Nanobody edits at a helical site on an ImmA/IrrE family metallo-endopeptidase

The site on this Corynebacterium ImmA/IrrE family metallo-endopeptidase poses a problem of mixed chemistry. Its helices and loops place aliphatic and aromatic side chains beside charged ones, so a binder must cover nonpolar surface without leaving polar groups buried and unpaired. The binder here is a nanobody (VHH). All structures and binding effects described are computed, and none has been measured.

Target sequence, possibly one domain of the protein: MNLTHHDGGRKGYWHPASRTISTRRGLTIAEYKSTLTHEIAHAFHGDHYCHGHYKQRQERRADKWAANLLLSPRDVEEALIFNPYPAVAAYDLEVTQHLLETWLRTNHEKITTQPH

Starting nanobody sequence: EVQLVESGGGLVQPGGSLRLSCTTSTSIFVFSPMGWYRQAPGKQRELVASIFVLGGANYADSMKGRFTISRDNARNTVFLEMNNLTTEDTAVYYCNANRFTFDRGETNYWGQGTQVTVSS

Structure prediction before any mutation:
């Protein structure tokens, strides 16, 4: 698997034929970690170019995989206690707001159903 | 598209109770602080209560512990339980969802409002 960088365009690319991940230069730490892990998800799943519904499924799977790899219930809960706004909590967790929201959409019960 | 639908308003006697509900059809519910605001005739809209994703609640001082905000994440619903109501609580009550992004700033989503009238 090859790693490279590019200017302009999307934050990240997965090129299946050459097994190459490319990330855009100038990303913040949060953007870089989230983008790289998302593209690694494509590499891990062996994703190929596709369109429409199949592409959406690949992207959702990559986001969920990356979110679960980078975030834990304990860390997300602690970040949201200190910064109850997801945009700010995501910054502190060093992930994009999009990736934190992906995590919350599927995992929120792991932090909001605590017994008393 | 974010829609917030309030219900549970109506006419109630002083000392009575009401429970307001706010339901949304989107997952923004789990990402955003939610809240209740009210606006009485001739007054500005004021915060009543807010609740965060983890359930932490904040109340305006004037509510004196009479109101309770809660959330049901399974139903995408926020509740406001209002007890010991007085005529001063007469207002239109609005559900709010607040979303902040660094690139677009703050966005507020509002429901249509539900009338609460306290009169003898």
């Amino acid at each position: 698997m090859n790693l490279t960088h590019h200017d302009g365009g999307r934050k990240g690319y997965w090129h299946p034929a050459s097994r190459t991940i490319s990330t855009r230069r100038g990303l913040t730490i949060a953007e870089y970690k989230s983008t790289l892990t998302h593209e690694i998800a494509h590499a891990f799943h062996g994703d190929h170019y596709c369109h429409g519904h199949y592409k959406q499924r690949q992207e959702r799977r990559a986001d969920k995989w990356a979110a679960n790899l980078l975030l834990s219930p304990r860390d997300v809960e602690e970040a949201l206690i200190f910064n109850p706004y997801p945009a700010v909590a995501a910054y502190d967790l060093e992930v994009t707001q999009h990736l934190l929201e992906t995590w919350l959409r599927t995992n929120h019960e792991k932090i909001t159903t605590q017994p008393h | 598209e974010v829609q917030l639908v309030e219900s549970g308003g109506g006419l109630v006697q002083p000392g009575g109770s009401l429970r307001l509900s706010c339901t949304t059809s989107t997952s923004i519910f789990v990402f955003s602080p939610m809240g209740w605001y009210r606006q009485a005739p001739g007054k500005q809209r004021e915060l009543v209560a807010s609740i965060f994703v983890l359930g932490g609640a904040n109340y305006a001082d004037s509510m004196k512990g009479r109101f309770t905000i809660s959330r049901d994440n399974a139903r995408n619903t926020v509740f406001l339980e209002m007890n010991n109501l007085t005529t001063e609580d007469t207002a239109v009550y609005y559900c709010n969802a607040n979303r902040f992004t660094f690139d677009r700033g703050e966005t507020n989503y509002w429901g249509q409002g539900t009338q609460v009238t306290v009169s003898s």

Residues are numbered sequentially along each chain, not by an antibody scheme. Every edit is to the nanobody, and each step is compared with the working design, the best one up to that point. The starting sequence, which the model cannot place reliably on the target, is the first working design.

1. F52D and G56R in CDR2, together with N98D in CDR3, are predicted to stabilize the complex. The nanobody now takes a defined position. Its R56 lies against target I81 and hydrogen-bonds to the backbone of L80 and I81, its D98 rests on target Y85 and forms a hydrogen bond there, and its D52 only grazes target P84. Arginine and aspartate suit these partners as hydrogen-bond donor and acceptor, respectively, but the gain cannot be assigned to any one edit. All three enter the working design.

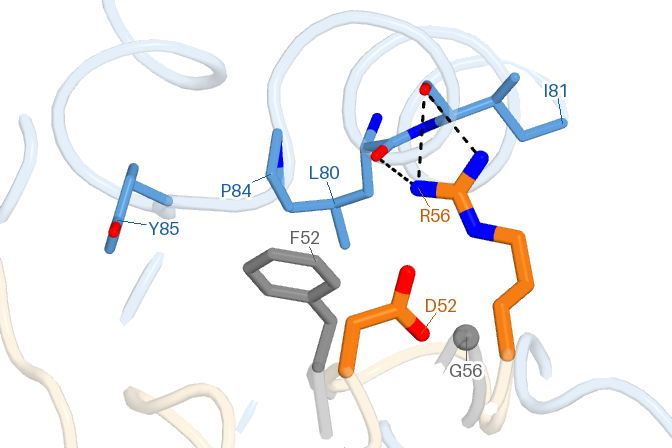
G56R and F52D near target L80, I81, P84 and Y85, with old side chains in gray, new ones in orange and target residues in blue. Each close-up shows one of several predicted models, with close polar atoms joined by dashes; the description keeps to bonds found in a majority of the models.

2. R99N in CDR3 leaves predicted binding about unchanged. R99 forms a salt bridge with target E101, whereas the shorter, neutral asparagine has no lasting partner; nanobody V53 meanwhile gains contact with target P86. The salt bridge appears dispensable, perhaps because pairing exposed charges barely repays the cost of removing their water. R99 stays.

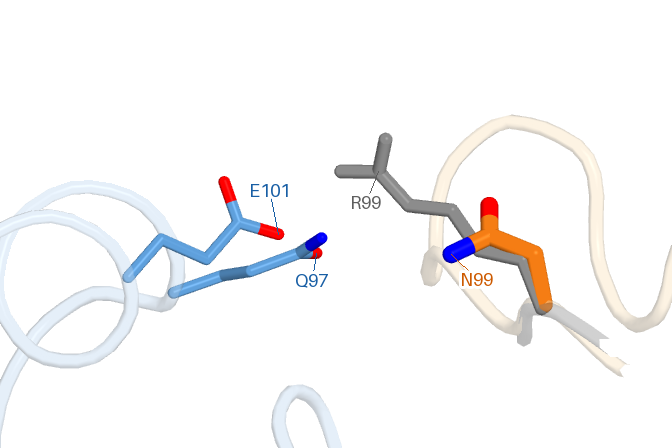
R99N beside target Q97 and E101.

3. With R99M and F102R, both in CDR3, the nanobody is far less likely to bind, by the model. It no longer has a reliable placement. The edits remove the salt bridge to target E101 and the ring that covers target A87, V88 and Y91. Since step 2 tolerates losing the bridge, putting a charge against that largely nonpolar patch is the likelier cause, although neither edit is tested alone. Both are discarded.

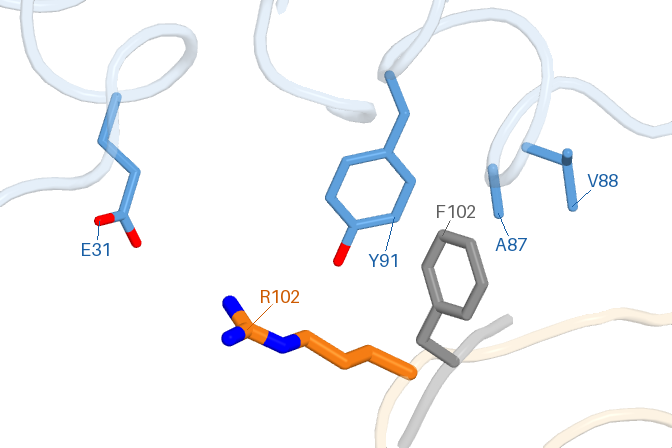
F102R with target A87, V88 and Y91.

4. V53R in CDR2 and F102I in CDR3 are computed to be strongly unfavorable. Again, no dependable pose emerges. V53 only brushes target L80, P84 and T112, and a long, charged arginine may fit poorly there. Isoleucine keeps position 102 nonpolar but lacks the flat ring that meets target A87, V88 and Y91. Either edit could be responsible, and neither is kept.

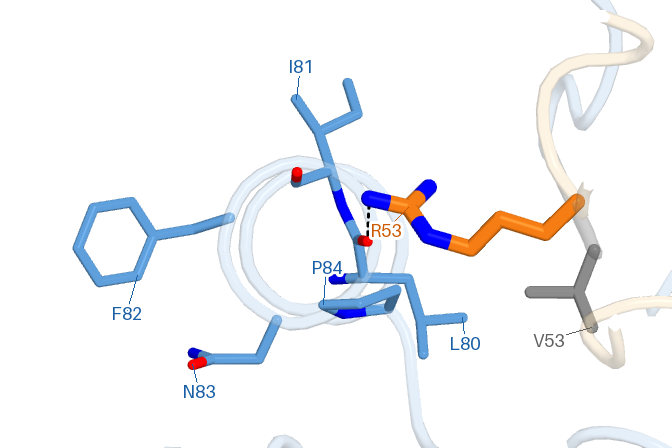
V53R near target L80, I81 and P84.

5. L54Q in CDR2 is predicted to diminish binding sharply. L54 nestles among target E77, L80, I81 and I111, while the glutamine variant cannot be positioned with confidence. A polar amide is probably a poor match for this mostly aliphatic cluster. The working design retains leucine.

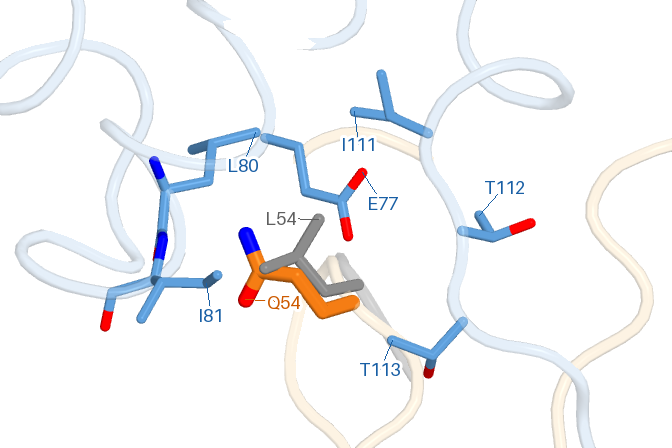
L54Q, laid onto the working design's pose, with target E77, L80, I81 and I111.

6. L54M is predicted to destabilize the complex. This variant also lacks a well-defined pose, even though methionine is nonpolar and close to leucine in size. Hydrophobicity alone thus seems insufficient against target L80, I81 and I111, where a flexible, unbranched chain may fit less snugly. The edit is dropped.

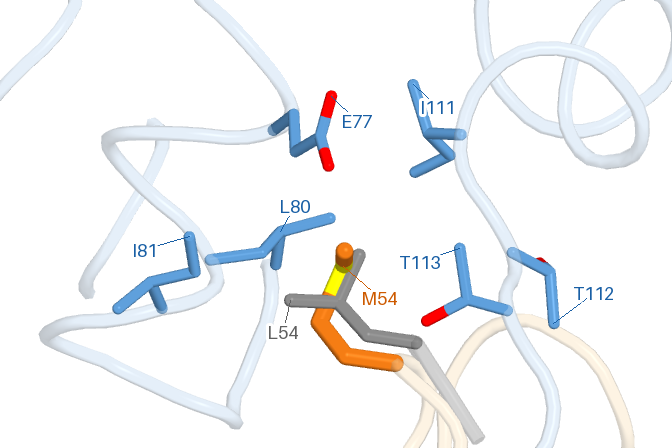
L54M among target E77, L80, I81 and I111.

7. V30L in CDR1 is predicted to boost binding. Valine contacts target L104 and H108; leucine contacts R105 and H108, and N73 of the nanobody framework gains a hydrogen bond to H108. The extra carbon plausibly gives better reach along this helix, where even the polar residues offer a chain or ring to lie against. L30 joins the working design.

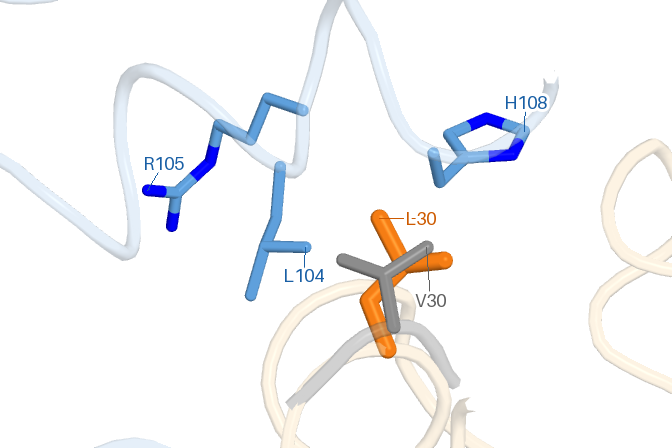
V30L against target L104, R105 and H108.

8. L54I makes little difference to predicted binding. Isoleucine preserves the packing on target L80, I81 and I111, but loses the contact with E77 and a backbone-to-backbone hydrogen bond that L54 now makes with target T113. Taken with steps 5 and 6, this suggests that a branched aliphatic side chain matters more than those peripheral contacts. L54 remains.

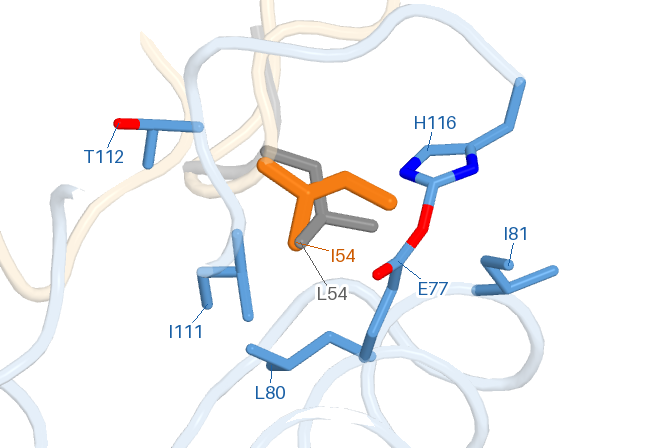
L54I with target E77, L80, I81 and I111.

9. G55E in CDR2 is computed to be roughly neutral. Glycine scarcely reaches target T113, while glutamate settles against T112. The nanobody also loses its P33 contact with target P84 and its L54 backbone bond to T113, so gains and losses may cancel. Glycine is retained.

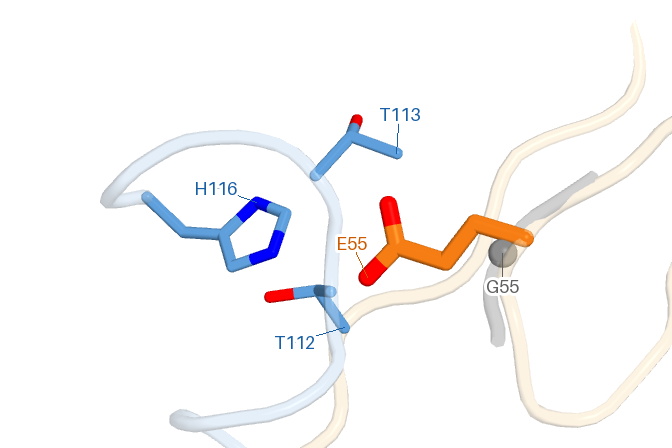
G55E near target T112, T113 and H116.

10. F100G in CDR3 makes the nanobody less likely to bind, by the model. The ring covers target Y85, A87 and V88, whereas glycine merely skims Y85 and A87. Nanobody D52 gains packing on target P84, but the P33 contact with P84 disappears, as do the hydrogen bonds from nanobody L54 and N73. Removing the ring probably uncovers nonpolar surface and loosens the loop. F100 stays.

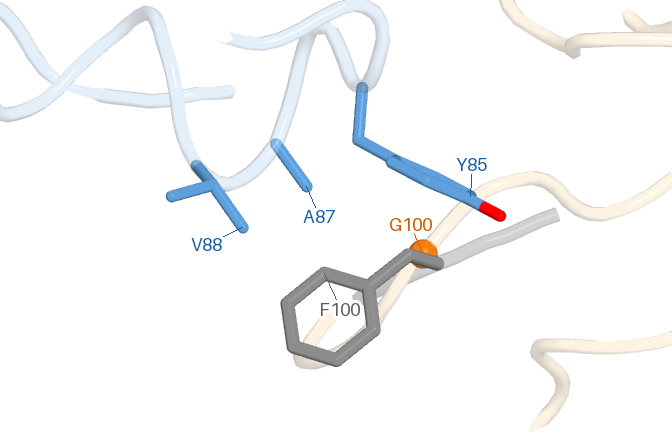
F100G beside target Y85, A87 and V88.

11. L54R is predicted to destabilize the complex severely. The model finds no trustworthy pose to replace the one in which leucine meets target E77, L80, I81 and I111. Although E77 could in principle pair with arginine, the aliphatic residues appear to set the preference, as they do for glutamine. The edit is rejected.

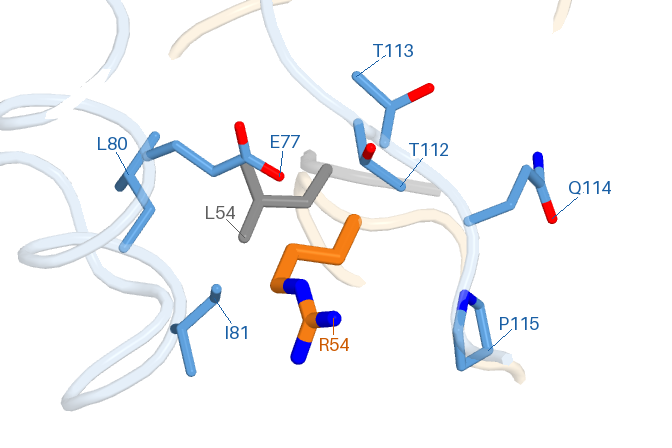
L54R near target E77, L80, I81 and T113.

12. L30S in CDR1, with D98N and F102Y in CDR3, is computed to be unfavorable. Serine makes only glancing contact with target R105 and H108, where leucine packs. N98 loses the hydrogen bond and most of the contact with target Y85, and Y102 keeps A87 but not V88 or Y91. Other contacts shift too, with nanobody F100 leaving Y85 and gaining a backbone bond to target Q97. All three edited positions lose contact, so the cause cannot be singled out, and none of the edits is carried forward.

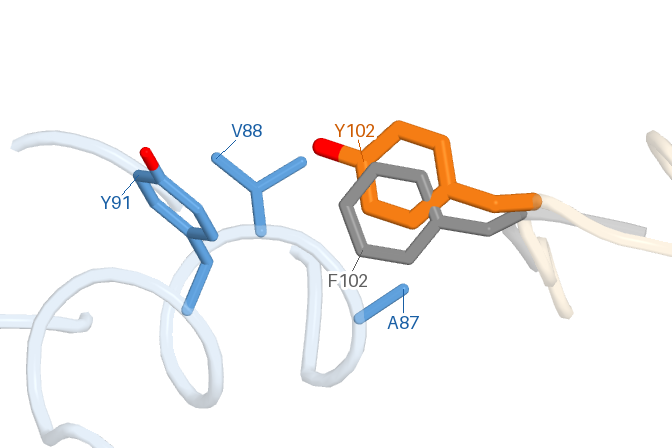
F102Y with target A87, V88 and Y91.

13. With P33V in CDR1 and V53L in CDR2, the nanobody is more likely to bind, by the model. V33 keeps proline's contacts with target P84 and Y85, while position 53 moves from target L80 to L104 and T112. Nanobody F31 and D52 gain packing on target P86 and P84, respectively, although the L54 backbone bond and the N73 contacts with target H108 are lost. Better nonpolar fit may outweigh those losses, but the two edits are not separated. Both are adopted.

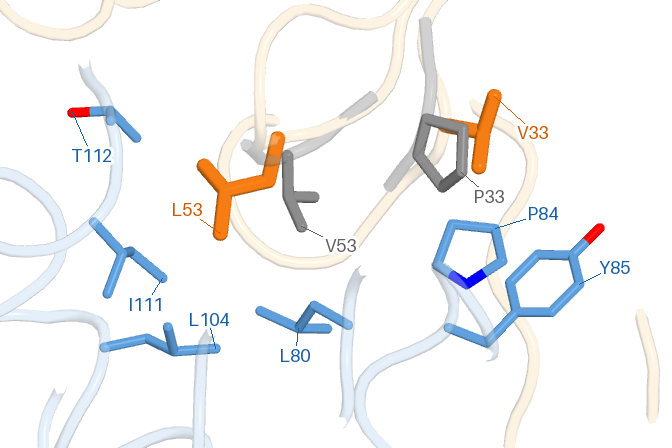
V53L and P33V near target L80, P84, Y85, L104 and T112.

14. L30T is predicted to diminish binding greatly. Leucine at this stage rests on target H108, whereas threonine touches L104 instead. Nanobody F31 also loses target R105, and L53 loses T112. A shorter side chain bearing a hydroxyl may suit this helix face poorly, though these modest shifts do not fully explain so large an effect. L30 is retained.

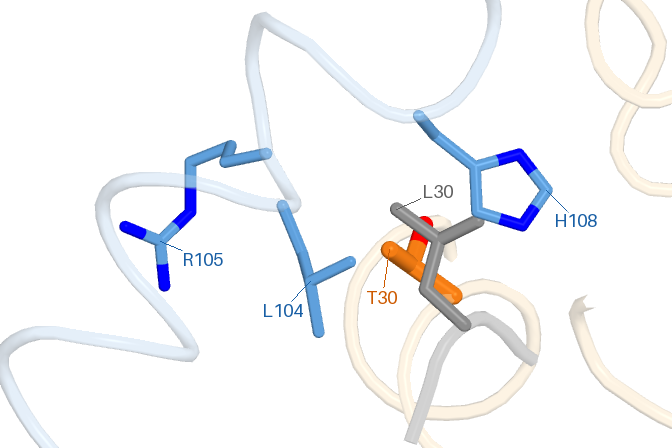
L30T against target L104, R105 and H108.

15. R99Y is computed to be favorable. In place of the salt bridge to target E101, tyrosine packs against E101 and hydrogen-bonds to both it and Q97. Nanobody L30 gains target L104, the F100 backbone bonds to Q97, and nanobody E106 bonds to target Y85. Contacts with target P86, T112 and E77 lapse. A ring with a polar tip may supply packing and hydrogen bonding together, which neither arginine nor asparagine achieves here. Y99 enters the working design.

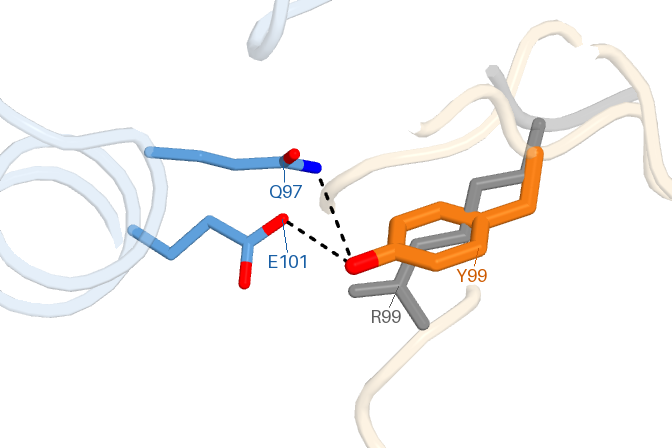
R99Y beside target Q97 and E101.

16. R56T in CDR2 and F100Y in CDR3 leave the predicted stability about the same. Threonine makes no persistent contact, giving up arginine's bonds to the backbone of target L80 and I81. Y100 keeps target Y85, A87 and the backbone bond to Q97, but loses V88. Both changes seem tolerated, unless their effects offset each other. Neither is adopted.

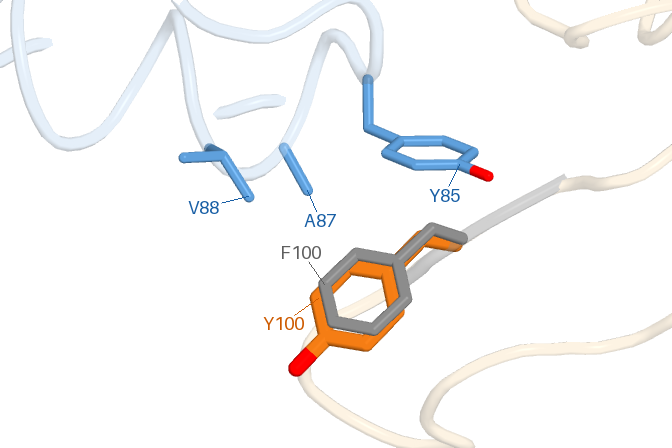
F100Y with target Y85, A87 and V88.

17. D98F is predicted to destabilize the complex. Phenylalanine still lies against target Y85 but cannot form aspartate's hydrogen bond. Nanobody F100 also loses Y85, V33 loses target P84, and L30 loses target L104. The bulky ring may crowd its neighbors while removing a polar anchor. D98 stays.

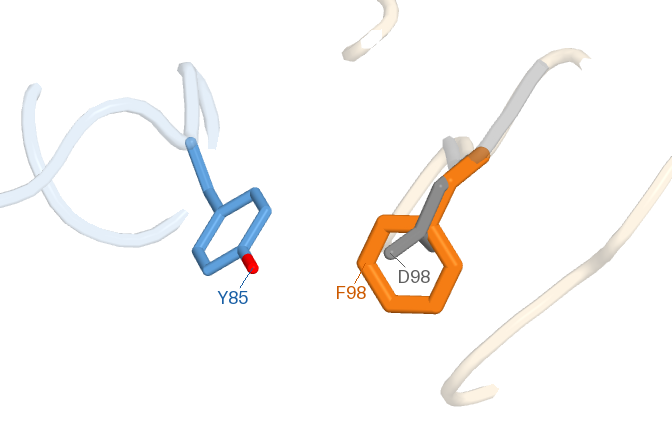
D98F beside target Y85.

18. R56S has no appreciable effect on predicted binding. Serine holds none of arginine's contacts with target L80 and I81, while nanobody L54 regains target E77. Together with step 16, this suggests that the arginine's hydrogen bonds add little net stability at this stage. The working design keeps R56.

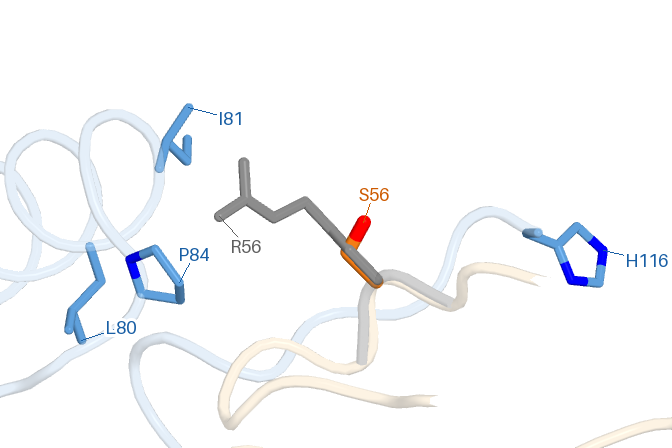
R56S near target L80, I81, P84 and H116.

The best design overall is the one from step 15, carrying V30L, P33V, F52D, V53L, G56R, N98D and R99Y. By the model, it is far more likely to bind than the starting nanobody, though confidence in its interface is only moderate.

Final nanobody sequence: EVQLVESGGGLVQPGGSLRLSCTTSTSIFLFSVMGWYRQAPGKQRELVASIDLLGRANYADSMKGRFTISRDNARNTVFLEMNNLTTEDTAVYYCNADYFTFDRGETNYWGQGTQVTVSS

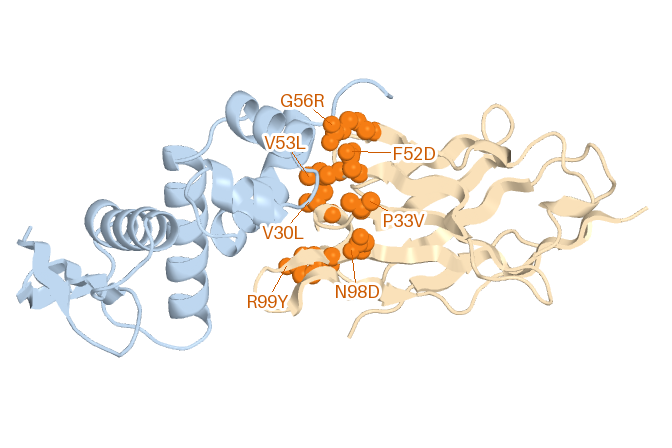
The final complex, with the target in pale blue, the nanobody in pale orange and side chains that differ from the start as orange spheres.

For this target, the predictions favor nonpolar packing supported by a few well-placed hydrogen bonds. Nanobody position 54 calls for leucine or isoleucine against target L80, I81 and I111. Position 30 favors leucine against the helix bearing target L104 and H108, alongside nanobody F31 and L53, while V33 covers target P84 and Y85. An aromatic ring at nanobody position 100 suits target Y85, A87 and V88. Phenylalanine at 102 suits A87, V88 and Y91, although that position is only ever edited in combination. For the polar partners, the model favors aspartate at 98 for target Y85 and tyrosine at 99 for target Q97 and E101. Positions 55 and 56 appear more permissive.

The predictions argue against glutamine, arginine or methionine at 54, small polar residues at 30, glycine at 100 and phenylalanine at 98. Arginine at 53 or 102 is also suspect, on evidence from paired edits only.